The target is human HMCES, a protein that shields abasic sites in single-stranded DNA. The site is a patch of loops and adjoining helices, and the binder is a nanobody that meets it with three loops, CDR1 to CDR3. All structures and outcomes here come from computation, not measurement.

Target sequence: CGRTSCHLPRDVLTRACAYQDRRGQQRLPEWRDPDKYCPSYNKSPQSNSPVLLSRLHFEKDADSSERIIAPMRWGLVPSWFKESDPSKLQFNTTNCRSDTVMEKRSFKVPLGKGRRCVVLADGFYEWQRCQGTNQRQPYFIYFPQIKTEKSGSIGAADSPENWEKVWDNWRLLTMAGIFDCWEPPEGGDVLYSYTIITVDSCKGLSDIHHRMPAILDGEEAVSKWLDFGEVSTQEALKLIHPTENITFHAVSSVVNNSRNNTPECLAPV

Starting nanobody: EVQLVESGGRLVRTGGSLRLSCAASGLTFSSYAMGWFRQAPGKEREVVAAISRSGGSTWHADFVKGRFTISRDNAKNTVYLQMNSLKPEDTAVYYCAADFGYHLTEDAYDYWGQGTQVTVSS

Folding the sequences together gives this model.
């Protein structure tokens, strides 16, 4: 998983993240660093995307079921990294395989500290290799949506009224992530960065790609993954598995160039 | 200044019972998950039991399941380990540990007590 869409305006995104705390009270997540949110139909590694994490990471007396939403850098920078420029990291931290997460120091250490997050997206892109050609067919992959007017209506969101009909009640994809906090050696703000945990693809996606992000399907799974005050690493890892509750459609090659940030990136073809 | 002080360790006969206590000061106790660990001579320290901040989640190692029970009293800033049906292999120094997160591994805990010796004779 190396490309996502996360294009909703901040207020729409925040409403889509409504949740219940452990007492059953309806809440919206509180933003940190909202000015770093950069919505786009075409997010790539090293860019910032919003994640959910427990308020307990920021406030010692906080209820661990309360959620913060914050933009973080895609591509985990380990806390022990010594260079001044995160782009000099010599290994790929865009994704973390579930079957080796407890063997890789870059992921094991933050995970053991309870640094679990939920990575938010409209959905993600994958490229299917077609037999006998060098061409690859991109697909947009997302949760099934209740009351989408039609599967193809995504492509008709050119006007505010049509956009709202598709996106105002969109169910965001919720992926399991691990984050870490890096203090630049020359000083400055702490860098928060994340990796997306991957698993073997479910049967429904296996013809597109052999790996998929670990998707947290439903509020119970999301709450347990986030709540490091009540849920241990060992219990949280039981949430990491493929899901068949996923849908997709083919999209045009416009998305191939990561500089293209238009609705055409995710429009069905 | 965080301090965790274990007490209650002593010599006990096989089959006996013992309750360990860990009193916490210098922290907001209800904000911390707690764990009990033990270390026998020449062996690595191992997790015995853990309890979440609220007490709503508890975990016990298989080698003590059914015999040991972790509990907490947030009003007294104290975590307990009730140890029943003690065996000679339970002989060890027992430590309590605290962290904001609910963990089952020793390297995740920020604060540690000095330990209390439990000796089980045949």
């Amino acid at each position: 998983c190396g490309r996502t869409s996360c294009h909703l305006p901040r207020d729409v995104l925040t409403r889509a993240c409504a949740y219940q705390d452990r007492r059953g009270q309806q809440r919206l997540p509180e933003w940190r660093d909202p000015d770093k949110y950069c919505p786009s139909y075409n997010k790539s590694p090293q860019s910032n995307s919003p994640v959910l994490l427990s308020r307990l990471h920021f406030e010692k007396d906080a209820d661990s079921s309360e959620r913060i939403i914050a933009p973080m850098r895609w591509g985990l920078v380990p806390s022990w990294f010594k260079e001044s420029d995160p782009s000099k990291l010599q290994f790929n931290t865009t994704n973390c395989r579930s079957d080796t997460v407890m063997e890789k120091r870059s992921f094991k250490v933050p995970l053991g500290k309870g640094r679990r997050c939920v990575v938010l997206a409209d959905g993600f892109y994958e490229w299917q290799r077609c037999q006998g050609t060098n061409q690859r067919q991109p697909y947009f992959i997302y949760f099934p949506q209740i009351k989408t007017e039609k599967s193809g209506s995504i492509g008709a969101a050119d006007s505010p009224e049509n956009w709202e009909k598709v996106w105002d009640n969109w169910r965001l994809l919720t992926m399991a992530g691990i984050f870490d906090c890096w203090e630049p050696p020359e000083g400055g703000d702490v860098l928060y960065s994340y990796t997306i945990i991957t698993v073997d693809s479910c049967k429904g996606l296996s013809d597109i790609h052999h790996r998929m992000p670990a998707i947290l399907d439903g509020e119970e799974a999301v709450s347990k993954w986030l709540d490091f005050g009540e849920v241990s690493t060992q219990e949280a890892l039981k949430l990491i598995h493929p899901t068949e509750n996923i849908t997709f459609h083919a999209v045009s090659s416009v998305v191939n160039n990561s500089r293209n940030n238009t609705p055409e990136c995710l429009a069905p073809v | 200044e965080v301090q965790l002080v274990e007490s209650g360790g002593r010599l006990v006969r096989t089959g006996g019972s013992l309750r360990l206590s860990c009193a916490a000061s210098g922290l907001t106790f209800s904000s911390y998950a707690m764990g009990w660990f033990r270390q026998a001579p020449g062996k690595e320290r191992e997790v015995v039991a853990a309890i979440s901040r609220s007490g709503g989640s508890t975990w016990h190692a298989d080698f003590v399941k059914g015999r040991f029970t972790i509990s907490r009293d947030n009003a007294k800033n104290t975590v307990y380990l009730q140890m029943n049906s003690l065996k000679p292999e339970d002989t060890a120094v027992y430590y309590c540990a605290a962290d904001f997160g609910y963990h089952l591994t020793e390297d995740a805990y920020d604060y540690w007590g000095q330990g209390t010796q439990v000796t089980v004779s045949s």

Numbering runs sequentially along each chain, not by an antibody scheme, and residues belong to the binder unless marked as the target's.

## Candidate 1: D99S and T105Y

The D99S/T105Y form is predicted to perform slightly better than the starting design. In CDR3, Thr105 only grazes target Gln234, whereas the larger tyrosine rests against target Met102 and Thr233. Position 99 has no stable partner either way, but Tyr102 gains a backbone hydrogen bond with target Thr233. Either swap could be responsible, and this becomes the current lead.

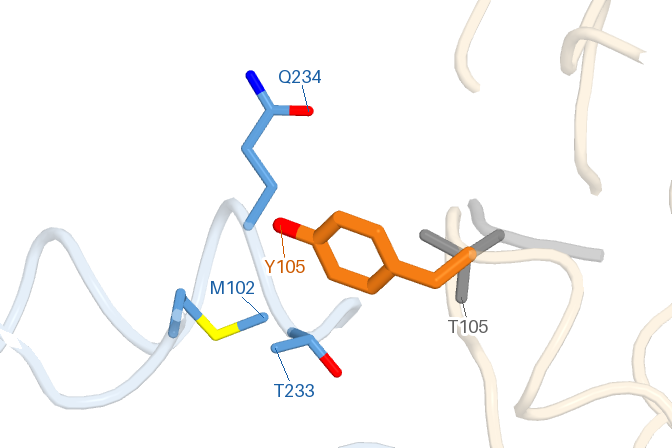
T105Y beside target Met102, Thr233 and Gln234, with the old side chain gray, the new one orange and target residues blue. Only one of the repeated predictions is pictured each time, with dashes for its possible hydrogen bonds; the text counts only contacts that most of the models share.

## Candidate 2: S99T and Y105T

The prediction for S99T with Y105T is reduced binding, so the current lead stays. The tyrosine ring is removed and position 99 gains a branched side chain, but the modelled complex is too uncertain to show which matters.

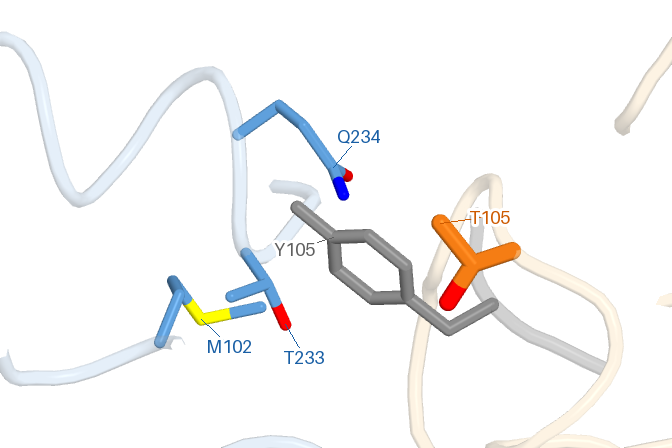
Y105T with target Met102, Thr233 and Gln234.

## Candidate 3: Y105T and A108S

The Y105T/A108S variant is expected to bind about as well as the current lead and is not adopted. Position 105 gives up its packing, while CDR3 position 108 skims target Gly112 as either alanine or serine. The tyrosine therefore seems dispensable, which casts suspicion on S99T in candidate 2.

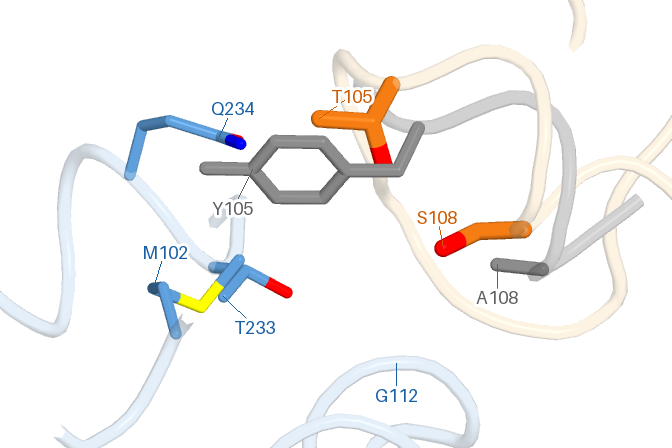
Y105T and A108S with target Met102, Gly112, Thr233 and Gln234.

## Candidate 4: S99D, F100W and Y105T

Carrying S99D, F100W and Y105T, the nanobody is predicted to be weaker than the current lead. Tryptophan keeps the contacts of Phe100 with target Leu56, Lys60 and Phe228 and adds target Glu59. However, the Tyr105 packing goes, as do hydrogen bonds from Ser31 and Tyr102 to the target backbone. These losses may outweigh the larger ring.

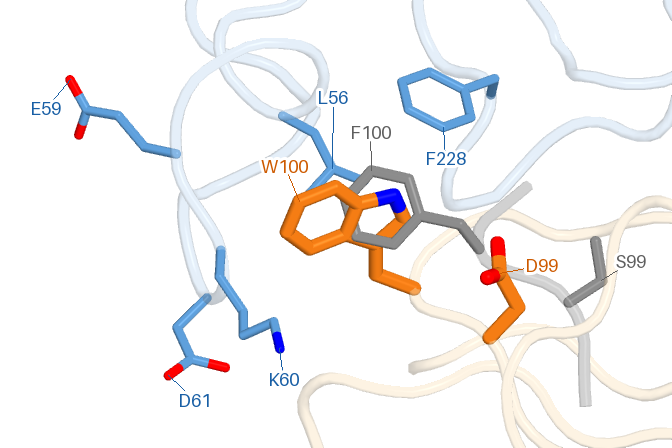
F100W and S99D with target Leu56, Glu59, Lys60, Asp61 and Phe228.

## Candidate 5: R53A and H103Y

For R53A with H103Y, binding is expected to fall sharply. In the current lead, CDR2's Arg53 lies against target Leu56 and Gly229 and hydrogen-bonds to the backbone of target Ala62, while His103 bonds to target Gly112 and Thr233. Alanine lacks arginine's reach and tyrosine may crowd the histidine's space, though no reliable structure confirms either idea.

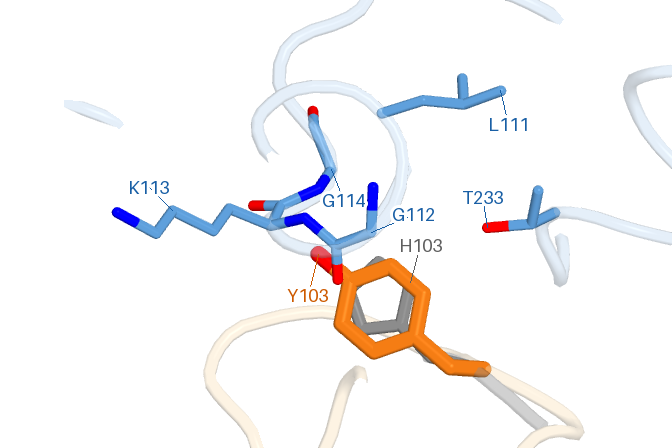
H103Y with target Leu111 to Gly114 and Thr233.

## Candidate 6: L104F and Y105T

The L104F/Y105T form performs slightly better in the prediction and becomes the current lead. Leu104 touches target Gln234, and phenylalanine covers target Ser232 as well. That broader surface may offset the loss of the Tyr105 packing and of the hydrogen bond from His103 to target Gly112.

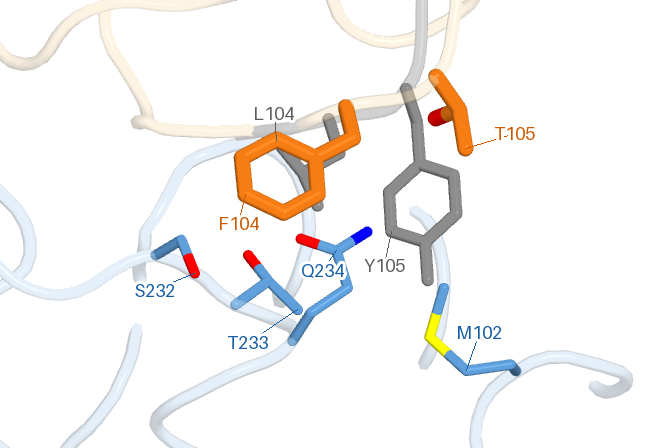
L104F and Y105T with target Met102, Ser232, Thr233 and Gln234.

## Candidate 7: F104L and E106P

F104L with E106P is predicted to reduce binding greatly, and the nanobody cannot be placed with confidence. Leucine served at 104 in earlier leads, so proline is the likelier cause. Glu106 has no lasting target contact, but proline restricts the backbone and could distort CDR3.

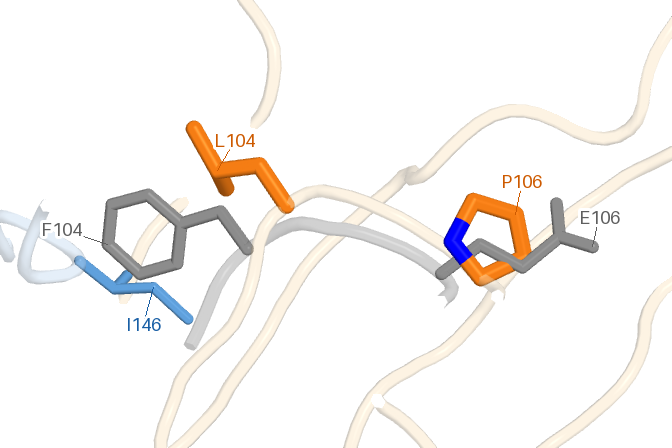
F104L and E106P with target Ile146, the old binder laid onto the new pose.

## Candidate 8: F100L and H103Y

The F100L/H103Y variant is expected to be far less able to bind. In the current lead, Phe100 sits against target Leu56 and Phe228, and His103 against target Gly112 and Thr233. No dependable arrangement emerges after the swaps. H103Y has now accompanied two large losses, though never alone.

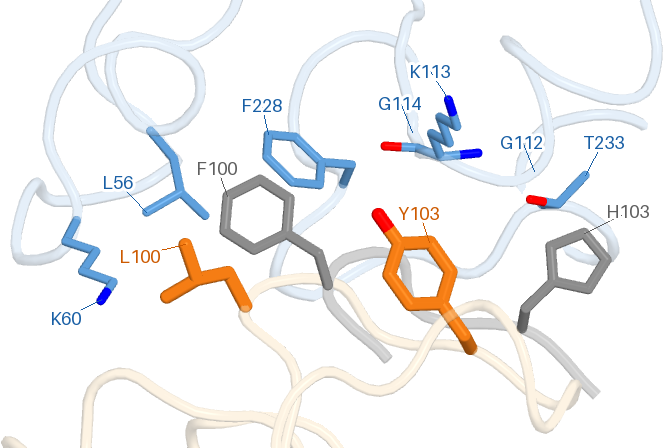
F100L and H103Y with target Leu56, Gly112, Lys113, Phe228 and Thr233.

## Candidate 9: F100L and G101D

With F100L and G101D, the nanobody is modelled as much weaker than the current lead, and its placement is uncertain. Position 100 again loses its aromatic ring. Gly101 lies just within reach of target Gly112, Lys113 and Phe228, where a carboxylate may be costly to bury.

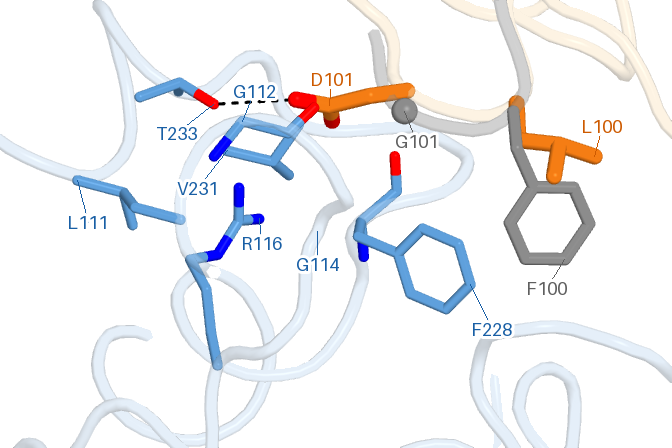
G101D and F100L with target Leu111, Gly112, Gly114, Arg116 and Phe228.

## Candidate 10: S99N, F100W and F104L

For S99N, F100W and F104L, computed binding rises, and all three enter the current lead. Asn99 hydrogen-bonds to the backbone of target Gly112, which neither serine nor aspartate did, plausibly because its amide combines reach with a donor group. Trp100 adds contact with target Lys60. Leu104 gives up target Ser232 but bonds through its backbone to target Gln234.

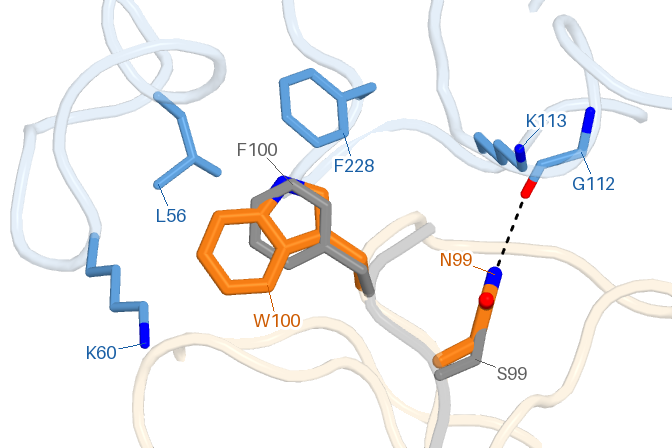
F100W and S99N with target Leu56, Lys60, Gly112, Lys113 and Phe228.

## Candidate 11: S30N, W100F and T105E

The S30N/W100F/T105E form is predicted to perform far better and takes over as the current lead. Where threonine merely brushed target Gln234, Glu105 forms a salt bridge with target Lys108. Phe100 retains target Leu56 and Phe228, and Asn30 in CDR1 just reaches target Asp61. The charge pair is an appealing explanation, but its contribution is not isolated.

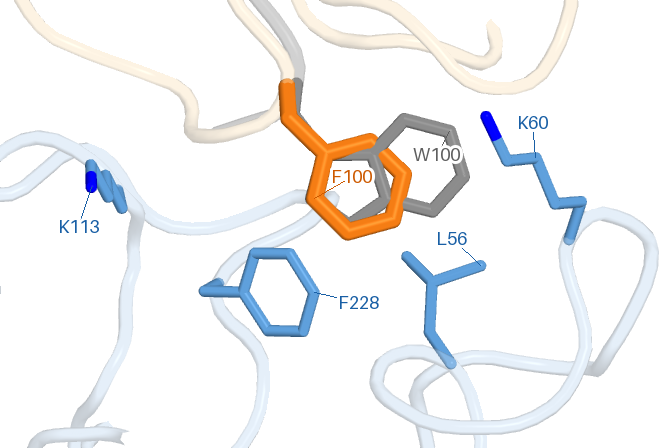
W100F with target Leu56, Lys60, Lys113 and Phe228.

## Candidate 12: S31Y, Y32T and Y102T

The prediction for S31Y, Y32T and Y102T is a severe loss of binding, with no trustworthy structure. In the current lead, Tyr102 lies along target residues 230 to 232 and pairs its backbone with target Phe228 and Thr233. Threonine probably cannot cover that stretch. The CDR1 swaps may also hurt, since Ser31 bonds to the backbone of target Lys60, which Tyr32 lightly touches.

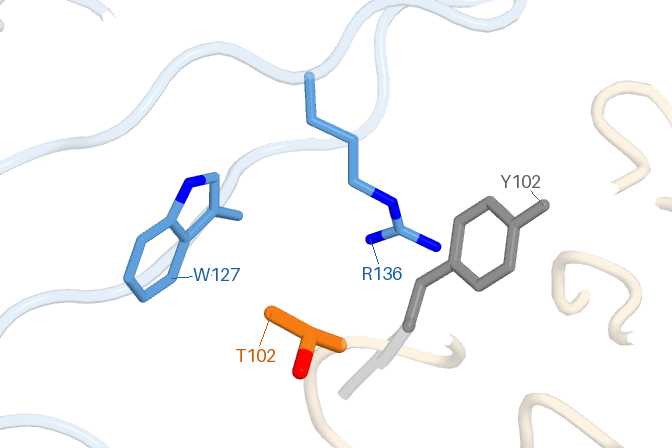
Y102T with target Trp127 and Arg136, the old binder laid onto the new pose.

## Candidate 13: S31D and D107M

S31D and D107M are expected to leave the nanobody much less able to bind. Asp31 bonds to the backbone of target Asp61 but brings two negative charges together. In CDR3, Met107 still touches target Lys108 but cannot form aspartate's salt bridge, and the Glu105 bridge disappears too. Poorer charge matching at both places is the likely cause.

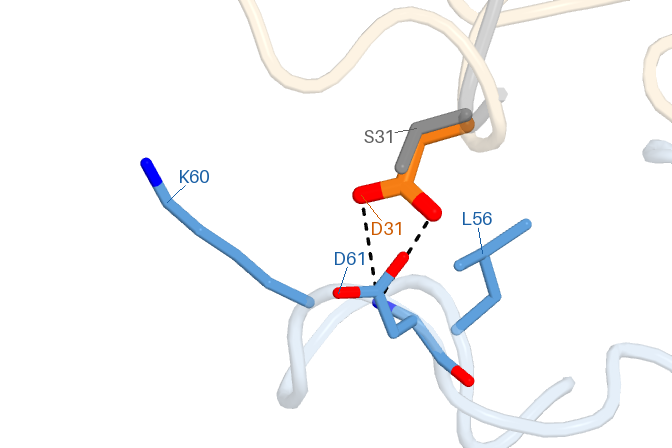
S31D with target Leu56, Lys60 and Asp61.

## Candidate 14: T28K, G101A and E105T

Carrying T28K, G101A and E105T, the nanobody is predicted to be stronger and replaces the current lead. In CDR1, Lys28 turns a glancing contact with target Asp61 into a salt bridge. Ala101 settles against target Lys113 and Phe228, apparently filling space that glycine left open. The gain comes despite the loss of the Glu105 salt bridge, so that bridge seems optional.

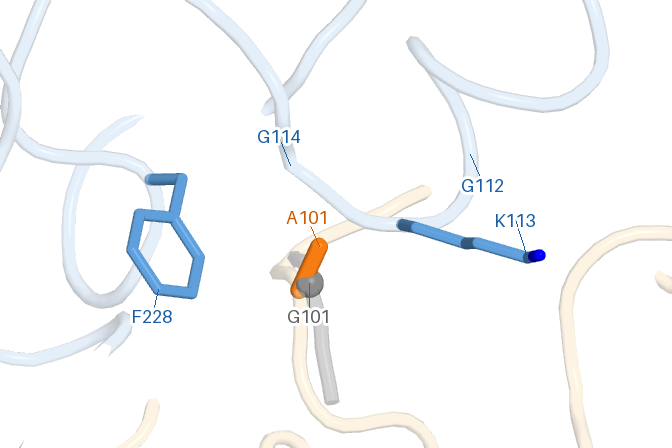
G101A with target Gly112, Lys113, Gly114 and Phe228.

## Candidate 15: Y32D, S52R, S54H and Y102H

For Y32D, S52R, S54H and Y102H, binding is expected to fall steeply. Ser52 and Ser54 in CDR2 both hydrogen-bond to target Glu230, and bulkier residues may not fit there, even with arginine's favorable charge. Two tyrosines also change, and without a credible structure the causes cannot be separated.

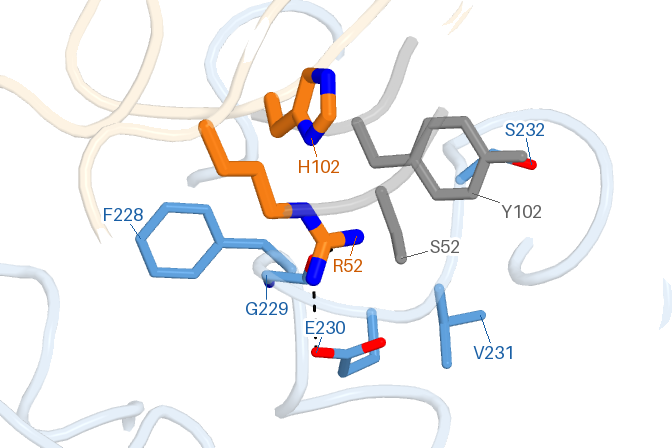
Y102H and S52R with target Phe228 to Ser232.

## Candidate 16: K28T, W59H, F100Y and T105D

The K28T/W59H/F100Y/T105D form is computed to perform slightly better than the current lead and is kept. Tyr100 preserves the ring contacts with target Leu56 and Phe228 and adds a hydrogen bond to the backbone of target Leu56. Ser57 gains a bond to target Glu230, while the Lys28 salt bridge and the His103 bond to target Thr233 are lost. Position 59 has no steady contact and Asp105 only faint ones, so their roles are unclear.

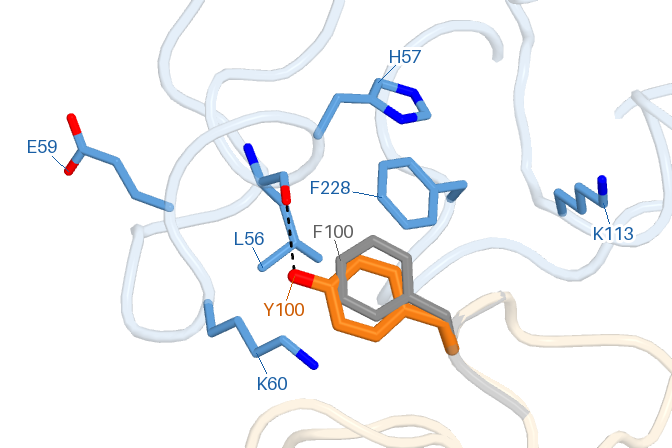
F100Y with target Leu56, His57, Glu59, Lys60, Lys113 and Phe228.

## What HMCES asks of a binder

Candidate 16 is the best design overall and is predicted to bind far better than the start. It carries S30N, W59H, D99N, F100Y, G101A and T105D.

Final nanobody: EVQLVESGGRLVRTGGSLRLSCAASGLTFNSYAMGWFRQAPGKEREVVAAISRSGGSTHHADFVKGRFTISRDNAKNTVYLQMNSLKPEDTAVYYCAANYAYHLDEDAYDYWGQGTQVTVSS

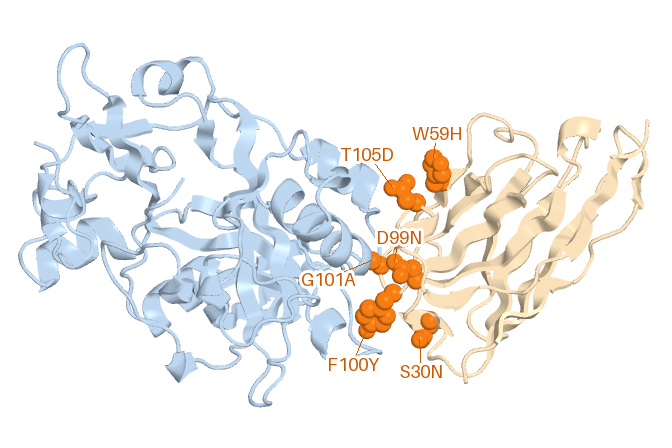
The whole final complex, with the target pale blue, the binder pale orange and side chains that differ from the start as orange spheres.

Because every candidate combines swaps, preferences at single positions are inferences. In CDR3, the predictions favor asparagine at 99 to bond with target Gly112, an aromatic ring at 100 against target Leu56 and Phe228, and a small alanine at 101. They favor keeping Tyr102 along target residues 228 to 233, His103 beside target Gly112, leucine or phenylalanine at 104, and Asp107 paired with target Lys108. Position 105 accepts varied side chains.

Elsewhere, the favored designs keep Arg53 reaching between two target loops, serines at 52 and 54 around target Glu230, and Ser31 at target Lys60. The predictions argue against bulky replacements for those serines, acidic residues at 31 or 101, leucine at 100, tyrosine at 103 and proline at 106.